Designing a nanobody against an HD domain protein

The starting design is a nanobody of 117 residues that meets its target, an HD domain protein, through the CDR1 and CDR3 loops.

Target sequence: MNTNALVKDTLFKMIRYFGNDVKRINHAMKVHTFAKAIGESETISDNQLQLLEVAAILHDIGIKESERKYNSSSGTHQEIEGPPIARELLSDFQLESEIVDRICYLIGNHHTYSNVDGIDFQILIEADLLVNIFEDSLSEQAIKLLKEKYFKTKAGIVILECMYGVH

Starting binder: EVQLVESGGGLVQTGGSLRLSCTASGSMSVFYKMGWYRQVPGTQYELVAGIDNRGSTNYEDSVKGRFTISRDNAKNTLYLQMNSLKPEDTGMYYCAGWLLRFLLDSWGQGTQVTVSS

The two are predicted to dock like this:
Amino acid sequence: MNTNALVKDTLFKMIRYFGNDVKRINHAMKVHTFAKAIGESETISDNQLQLLEVAAILHDIGIKESERKYNSSSGTHQEIEGPPIARELLSDFQLESEIVDRICYLIGNHHTYSNVDGIDFQILIEADLLVNIFEDSLSEQAIKLLKEKYFKTKAGIVILECMYGVH
Amino acid sequence: EVQLVESGGGLVQTGGSLRLSCTASGSMSVFYKMGWYRQVPGTQYELVAGIDNRGSTNYEDSVKGRFTISRDNAKNTLYLQMNSLKPEDTGMYYCAGWLLRFLLDSWGQGTQVTVSS
Repeated sequence: MNTNALVKDTLFKMIRYFGNDVKRINHAMKVHTFAKAIGESETISDNQLQLLEVAAILHDIGIKESERKYNSSSGTHQEIEGPPIARELLSDFQLESEIVDRICYLIGNHHTYSNVDGIDFQILIEADLLVNIFEDSLSEQAIKLLKEKYFKTKAGIVILECMYGVH
Repeated sequence: EVQLVESGGGLVQTGGSLRLSCTASGSMSVFYKMGWYRQVPGTQYELVAGIDNRGSTNYEDSVKGRFTISRDNAKNTLYLQMNSLKPEDTGMYYCAGWLLRFLLDSWGQGTQVTVSS
């Protein structure tokens, strides 16, 4: 599978799936960009980076169905609904089942920080946090708490400190 | 770390009232939203009342009109006024705080509410 084609085609599938929900599309694109930058800076393997990029693009794919079924975009409902949708969207790519399983695991747990079990997962949550800090308009005190509790990668910390002026 | 401590639970008769308090060890304004969970014996945790950083509230259907959530950021205290209590309201009540819409960051040890017949 061509790596550039996989990421591009995944992005188009995400865009078509969300349709006119530009807020969700823009969120996913920002998270993808941060996840890629952190992953490259932390020198993870090419296979892990590809997996991480796909997971980042699709990490919120469960929101639409969660809102439809539960009138809720809560993390728990998203984590339930995301993996089946991602699996169907990825079915055309002939990816190894272990890769698809890992992507779905990341999607299904991305708001459950007690389950972080690898560098790919850690980078995804840091990338998502970098975007949500602005979207939820967090105070400096809240950002410092997030840094202390949830940021671990050198690159993620550098980006956070630069973007939000915390040290 | 912000620690949350609940108080105000106790034994009360059906139809009575209780006011629960939740005091934060640091600035409560760090939380995007706060709420009260309860665990009625033999059931799962349920969010009975929530309040976001703009003052918007939400309530579980069985407590609407009887329970009122409020918060005082200056006193670092979250309140749950519970009126017209029923035996079905018996349970352990937990104060909780979210740093982001989805990120439950903190909750306390709970305070027991027992409503006798």

Numbering runs sequentially along each chain, without an antibody scheme. All structures and outcomes here are computed predictions that experiments would have to confirm.

In CDR1, Val30 rests against target Gln141, Ala142 and Leu145, and Tyr32 against target Asp136. In CDR3, Leu99 and Leu100 meet target leucines, Phe102 touches target His111, and Leu103 lies against target Tyr113 and Tyr150. Binder Arg101 forms a salt bridge with target Asp136, though close to the target's positive Lys23 and Arg24, while binder Asp105 pairs with target Lys149. Each trial mutates the best design so far and is compared with it.

Trial 1. What happens with threonine in place of Val30?

Result: The design ranks lower. Threonine keeps target Ala142 but loses Gln141 and Leu145. It resembles valine in shape, so its hydroxyl probably suits this helical surface less well than a methyl group.

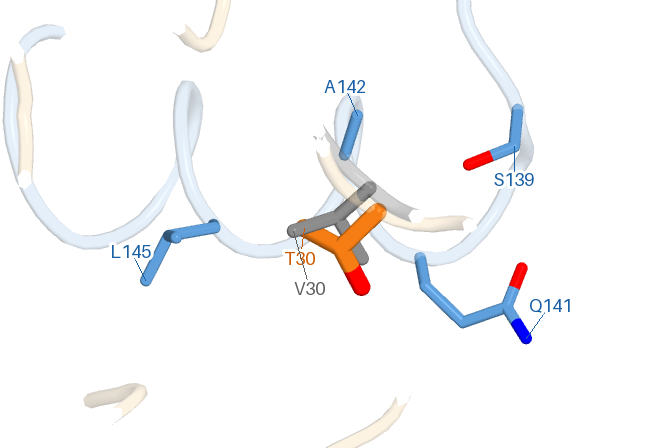
Threonine (orange) in place of Val30 (gray), with target Gln141, Ala142 and Leu145 (blue). Only one of the repeated predictions is pictured each time, with dashes for its possible hydrogen bonds; the description keeps to bonds found in a majority of the models.

Trial 2. How does alanine in place of Tyr32 fare?

Result: It ranks lower. The ring leans on target Asp136, whereas alanine makes no lasting contact, presumably because it is too short.

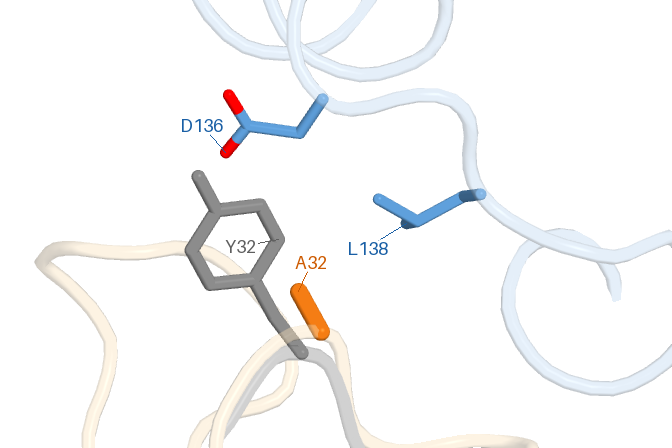
Alanine in place of Tyr32, with target Asp136 and Leu138.

Trial 3. What about glycine in place of Leu103?

Result: This ranks higher and becomes the best design so far. Glycine gives up target Tyr113 and Tyr150, and binder Leu100 leaves its original partners. However, binder Ser29 and Asn53 gain hydrogen bonds to target Ser139 and the Asp136 backbone, respectively, and Tyr32 reaches target Leu138. A more flexible loop may let the nanobody settle differently.

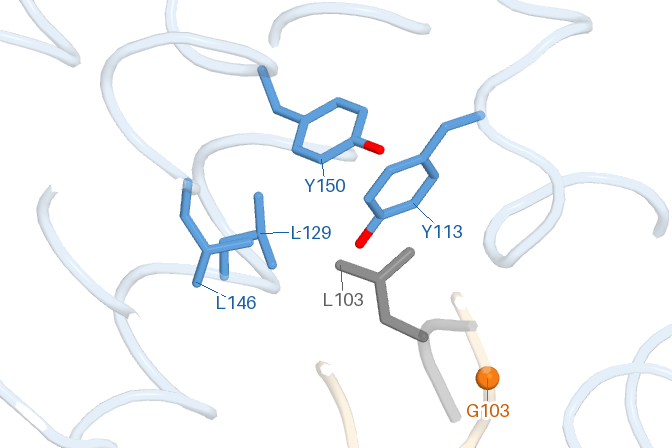
Glycine in place of Leu103, with target Tyr113 and Tyr150.

Trial 4. What follows from tyrosine in place of Ser27, lysine in place of Tyr32 and glutamate in place of Arg54?

Result: The variant ranks far lower and cannot be placed reliably on the target. It removes the ring beside target Asp136 and Leu138, and glutamate might be repelled by target Glu135 and Asp136, but the effects cannot be separated.

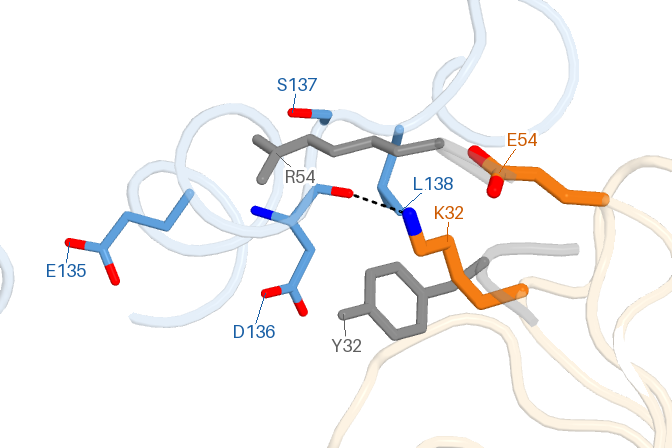
Lysine in place of Tyr32 and glutamate in place of Arg54, with target Glu135 through Leu138.

Trial 5. What does glycine in place of Arg54 do?

Result: The design ranks far lower, with no dependable binding arrangement. Arginine only grazes target Glu135, Asp136 and Ser137, so contacts do not explain the drop. Its positive charge may complement this acidic patch, or glycine may loosen CDR2.

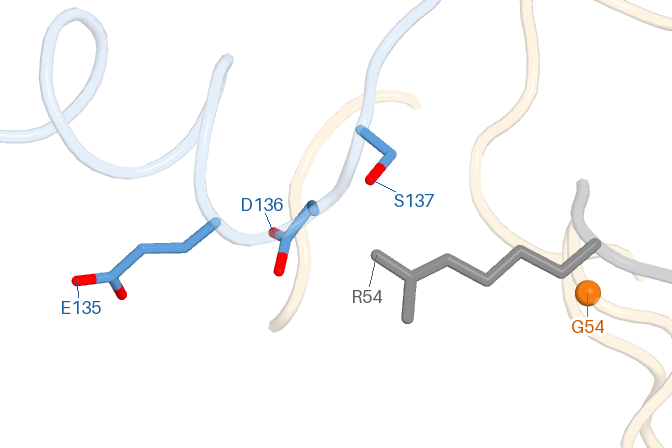
Glycine in place of Arg54, with target Glu135, Asp136 and Ser137.

Trial 6. How do isoleucine in place of Val30 and leucine in place of Arg101 fare?

Result: Together they rank far lower, leaving the binder's position uncertain. Leucine cannot reproduce arginine's salt bridge to target Asp136 or hydrogen bond to target Asn132, a plausible cause.

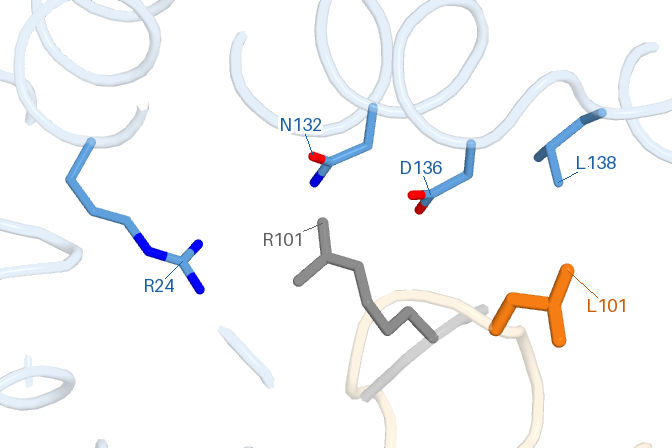
Leucine in place of Arg101, with target Asn132 and Asp136.

Trial 7. What about isoleucine in place of Val30, histidine in place of Phe102 and glutamine in place of Gly103?

Result: The combination ranks higher, and all three mutations carry forward. Histidine keeps target His111, adds Ser74 and Gly75, and hydrogen bonds to the Gly75 backbone. Where glycine had no partner, glutamine bonds to the target's His111 backbone and lies against Tyr113. Isoleucine keeps target Gln141 but loses Ala142. The new hydrogen bonds may explain the gain, though no mutation is tested alone.

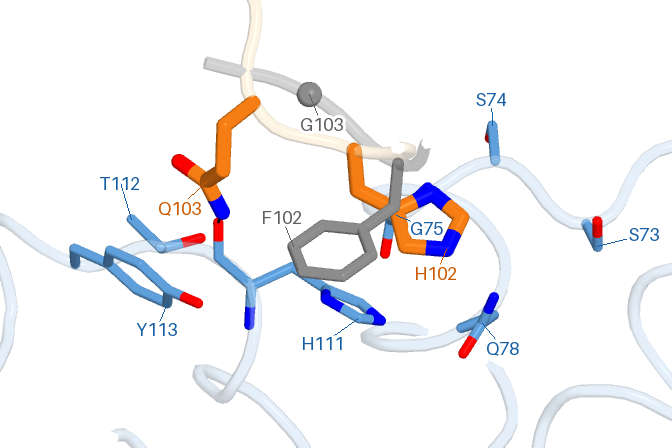
Histidine in place of Phe102 and glutamine in place of Gly103, with target Ser74, Gly75, His111 and Tyr113.

Trial 8. What comes of leucine in place of Met28 and leucine in place of Asp105?

Result: The pair ranks higher, and both are kept. Aspartate only brushes target Lys149 by this stage, whereas Leu105 settles against target Leu145, which binder Ile30 now reaches too. Better cover of this hydrophobic patch may help. Position 28 makes no steady contact either way, but could contribute indirectly.

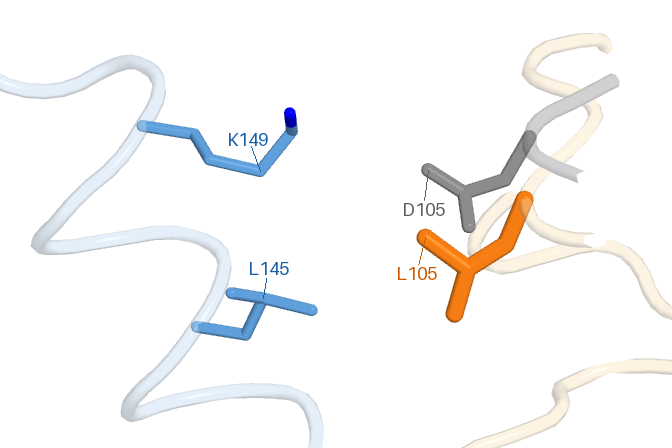
Leucine in place of Asp105, with target Leu145 and Lys149.

Trial 9. What happens with leucine in place of Tyr32 and histidine in place of Arg54?

Result: This version ranks lower. Leucine preserves the contacts with target Asp136 and Leu138. Histidine loses the hydrogen bonds arginine now makes to target Ser137 and the Glu135 backbone, which may be the greater cost.

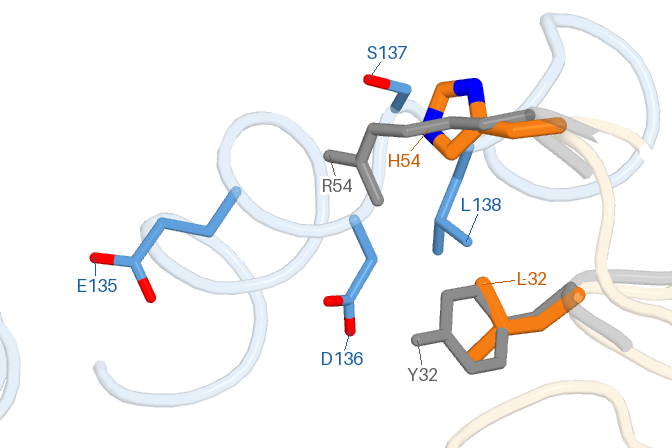
Leucine in place of Tyr32 and histidine in place of Arg54, with target Glu135 through Leu138.

Trial 10. How about methionine in place of Ile30, isoleucine in place of Leu100 and aspartate in place of Arg101?

Result: The design ranks far lower. Isoleucine retains leucine's current partners, target Tyr113, Leu129 and Leu146, while methionine only skims target Gln141 and Leu145. Aspartate loses the salt bridge to target Asp136 and shares that residue's charge, making it the likeliest cause.

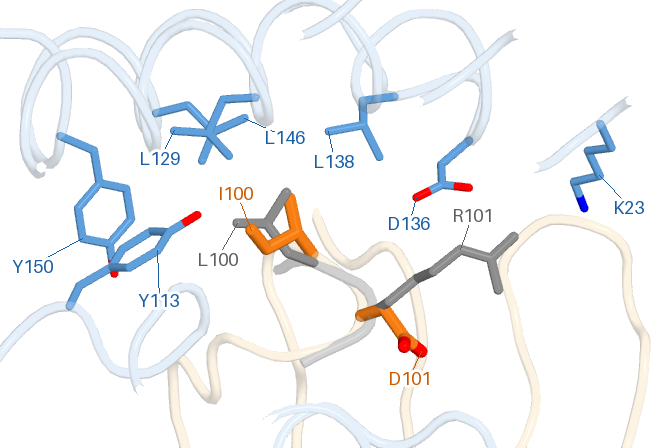
Isoleucine in place of Leu100 and aspartate in place of Arg101, with target Tyr113, Leu129, Asp136 and Leu146.

Trial 11. What about phenylalanine in place of Ile30, threonine in place of Arg101 and asparagine in place of Gln103?

Result: These rank far lower, and no trustworthy complex emerges. Threonine cannot form the salt bridge to target Asp136, asparagine may fall short of target His111, and phenylalanine may crowd target Gln141.

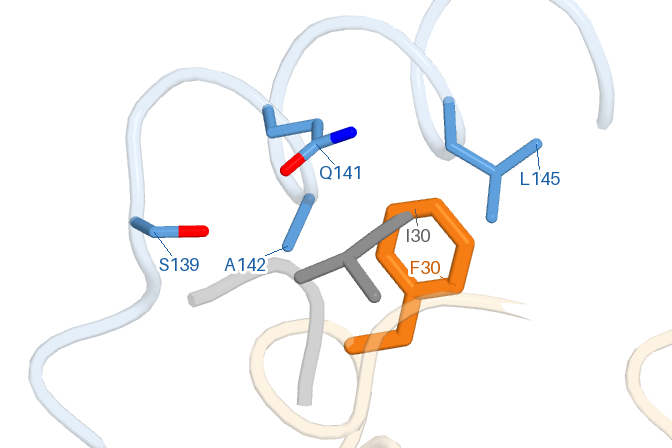
Phenylalanine in place of Ile30, with target Gln141, Ala142 and Leu145.

Trial 12. What do arginine in place of Leu99 and lysine in place of His102 do?

Result: The variant ranks far lower, with its placement unresolved. Leucine sits among target Ala142, Leu145 and Leu146, where burying a charge is probably costly. Lysine may also miss histidine's fit against target Gly75 and His111.

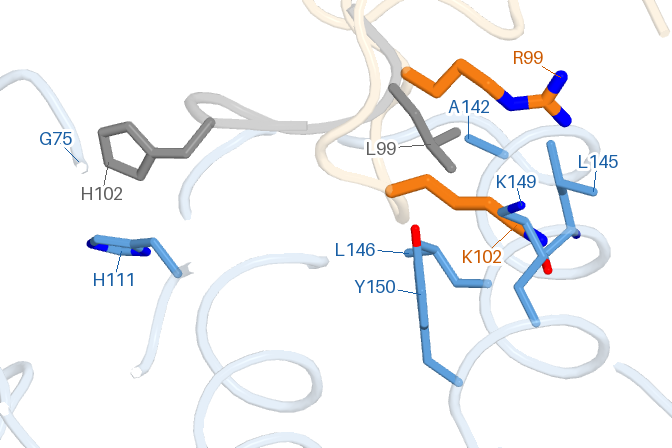
Arginine in place of Leu99 and lysine in place of His102, laid onto the earlier design's pose, with target Gly75, His111, Leu145 and Leu146.

Trial 13. How do asparagine in place of Arg54 and threonine in place of His102 fare?

Result: They rank far lower. Asparagine loses the hydrogen bonds to target Glu135 and Ser137. Threonine bonds to target His111 but gives up Ser74 and Gly75. Both replacements seem to lack reach.

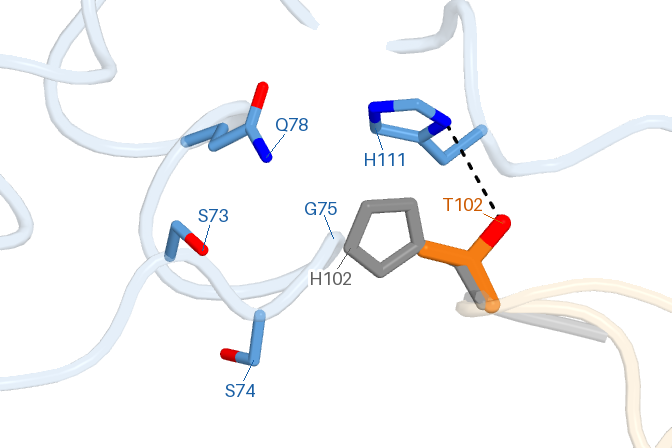
Threonine in place of His102, with target Ser74, Gly75 and His111.

Trial 14. What follows from histidine in place of Ser29, arginine in place of Tyr32 and tyrosine in place of Leu99?

Result: The design ranks far lower and has no reliable predicted fit. Serine's hydroxyl near target Gln141 and the ring beside target Asp136 are gone, and tyrosine may be too bulky against target Leu145 and Leu146. Any of these could matter.

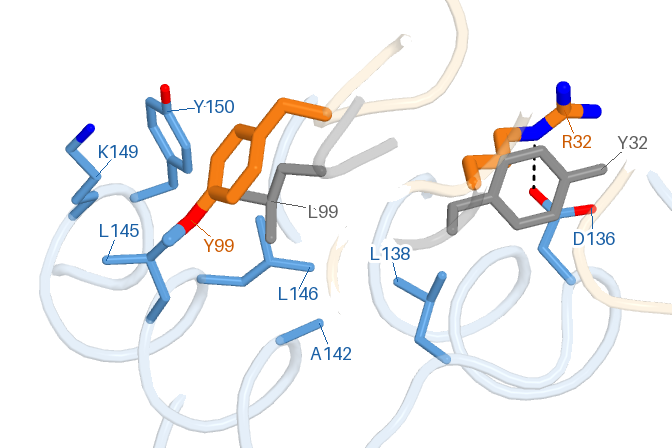
Tyrosine in place of Leu99 and arginine in place of Tyr32, with target Asp136, Leu138, Leu145 and Leu146.

Trial 15. What about threonine in place of Ser29, phenylalanine in place of Leu99 and threonine in place of His102?

Result: This set ranks far lower. Phenylalanine keeps leucine's partners and adds target Tyr150, but Thr29 loses the hydrogen bond to target Gln141, and Thr102 the one to target Gly75. Extra hydrophobic contact apparently does not compensate.

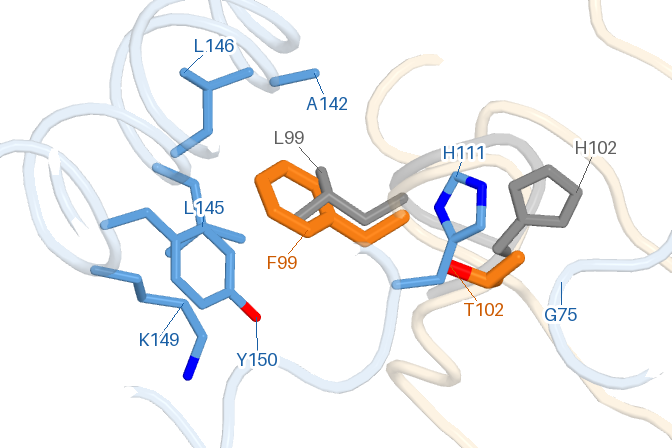
Phenylalanine in place of Leu99 and threonine in place of His102, with target Gly75, His111, Leu146 and Tyr150.

Trial 16. What happens with lysine in place of Tyr32, leucine in place of Arg101 and glycine in place of Leu105?

Result: The variant ranks far lower, and where it would sit is unclear. Tyr32 and Arg101 both engage target Asp136, and Leu105 covers target Leu145, so the acidic and hydrophobic patches may both lose support.

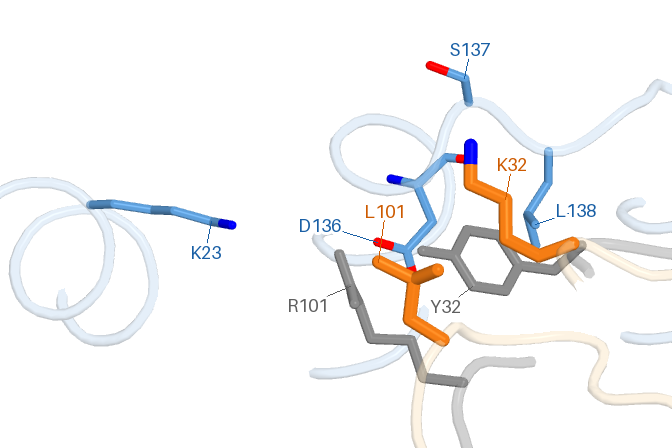
Lysine in place of Tyr32 and leucine in place of Arg101, with target Asp136 and Leu138.

Trial 17. How about tyrosine in place of Leu100 and phenylalanine in place of His102?

Result: The pair ranks far lower. Tyrosine leaves target Tyr113 and Leu146 and hydrogen bonds to Asp136, possibly intruding on binder Arg101, which loses its close fit there. Phenylalanine still touches target Gly75 and His111, but its ring cannot supply histidine's hydrogen bond.

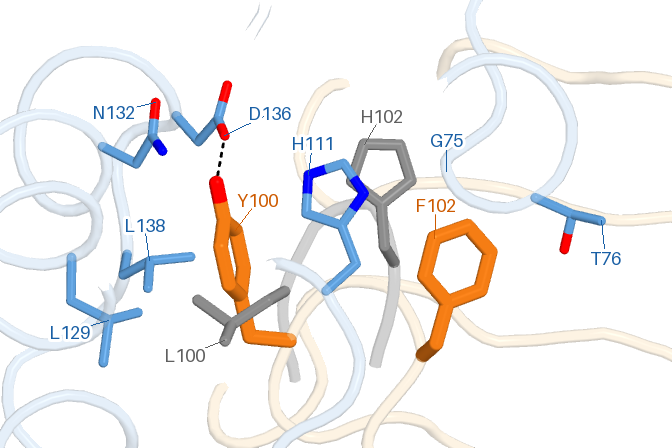
Tyrosine in place of Leu100 and phenylalanine in place of His102, with target Gly75, His111, Leu129 and Asp136.

Trial 18. What comes of leucine in place of Ser29 and arginine in place of Tyr32?

Result: The design ranks far lower. Leucine keeps the backbone hydrogen bond to target Ser139 but loses the bond to Gln141. Arginine adds a salt bridge to target Asp136, yet binder Arg101 sits less snugly there, suggesting that the arginines compete.

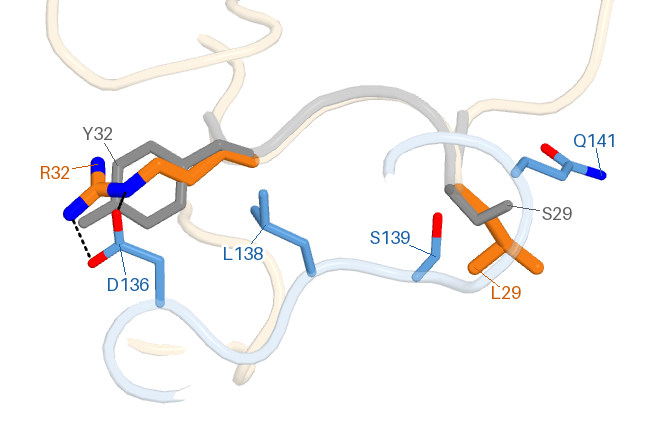
Arginine in place of Tyr32 and leucine in place of Ser29, with target Asp136, Ser139 and Gln141.

The best design overall comes from trial 8. It carries Leu28, Ile30, His102, Gln103 and Leu105, ranks far higher than the start, and has a confidently predicted interface.

Final binder: EVQLVESGGGLVQTGGSLRLSCTASGSLSIFYKMGWYRQVPGTQYELVAGIDNRGSTNYEDSVKGRFTISRDNAKNTLYLQMNSLKPEDTGMYYCAGWLLRHQLLSWGQGTQVTVSS

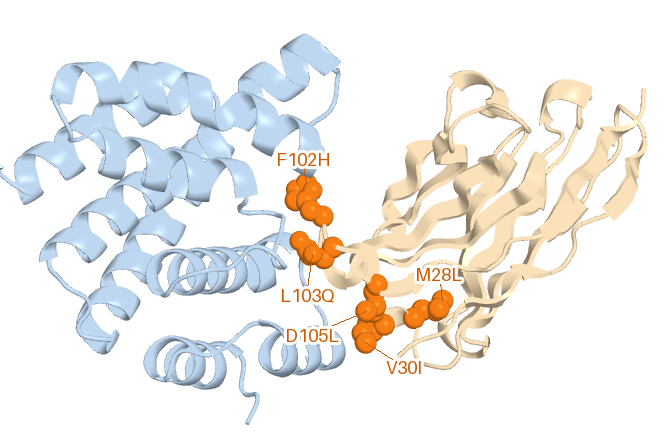
The final complex, with the target pale blue, the binder pale orange and side chains that differ from the start as orange spheres.

Around the target's acidic Glu135 and Asp136, the predictions favor keeping the binder's Arg101 for its salt bridge, Arg54 and Asn53 for hydrogen bonds, and Tyr32 for its broad ring. Single mutations support Tyr32 and Arg54, while the case for Arg101 rests on combinations.

Along the target helix bearing Leu145 and Leu146, they favor aliphatic binder side chains: Ile30, Leu99, Leu100 and Leu105. Around these, they favor polar groups of suitable reach, with binder Ser29 bonding to target Gln141, His102 to the target's Gly75 backbone and Gln103 to its His111 backbone.

The predictions discourage removing either arginine, putting a positive charge at binder position 32, placing a charge or ring at 99 or a ring at 100, and replacing Ser29 or His102, although most of these mutations are tested only alongside others.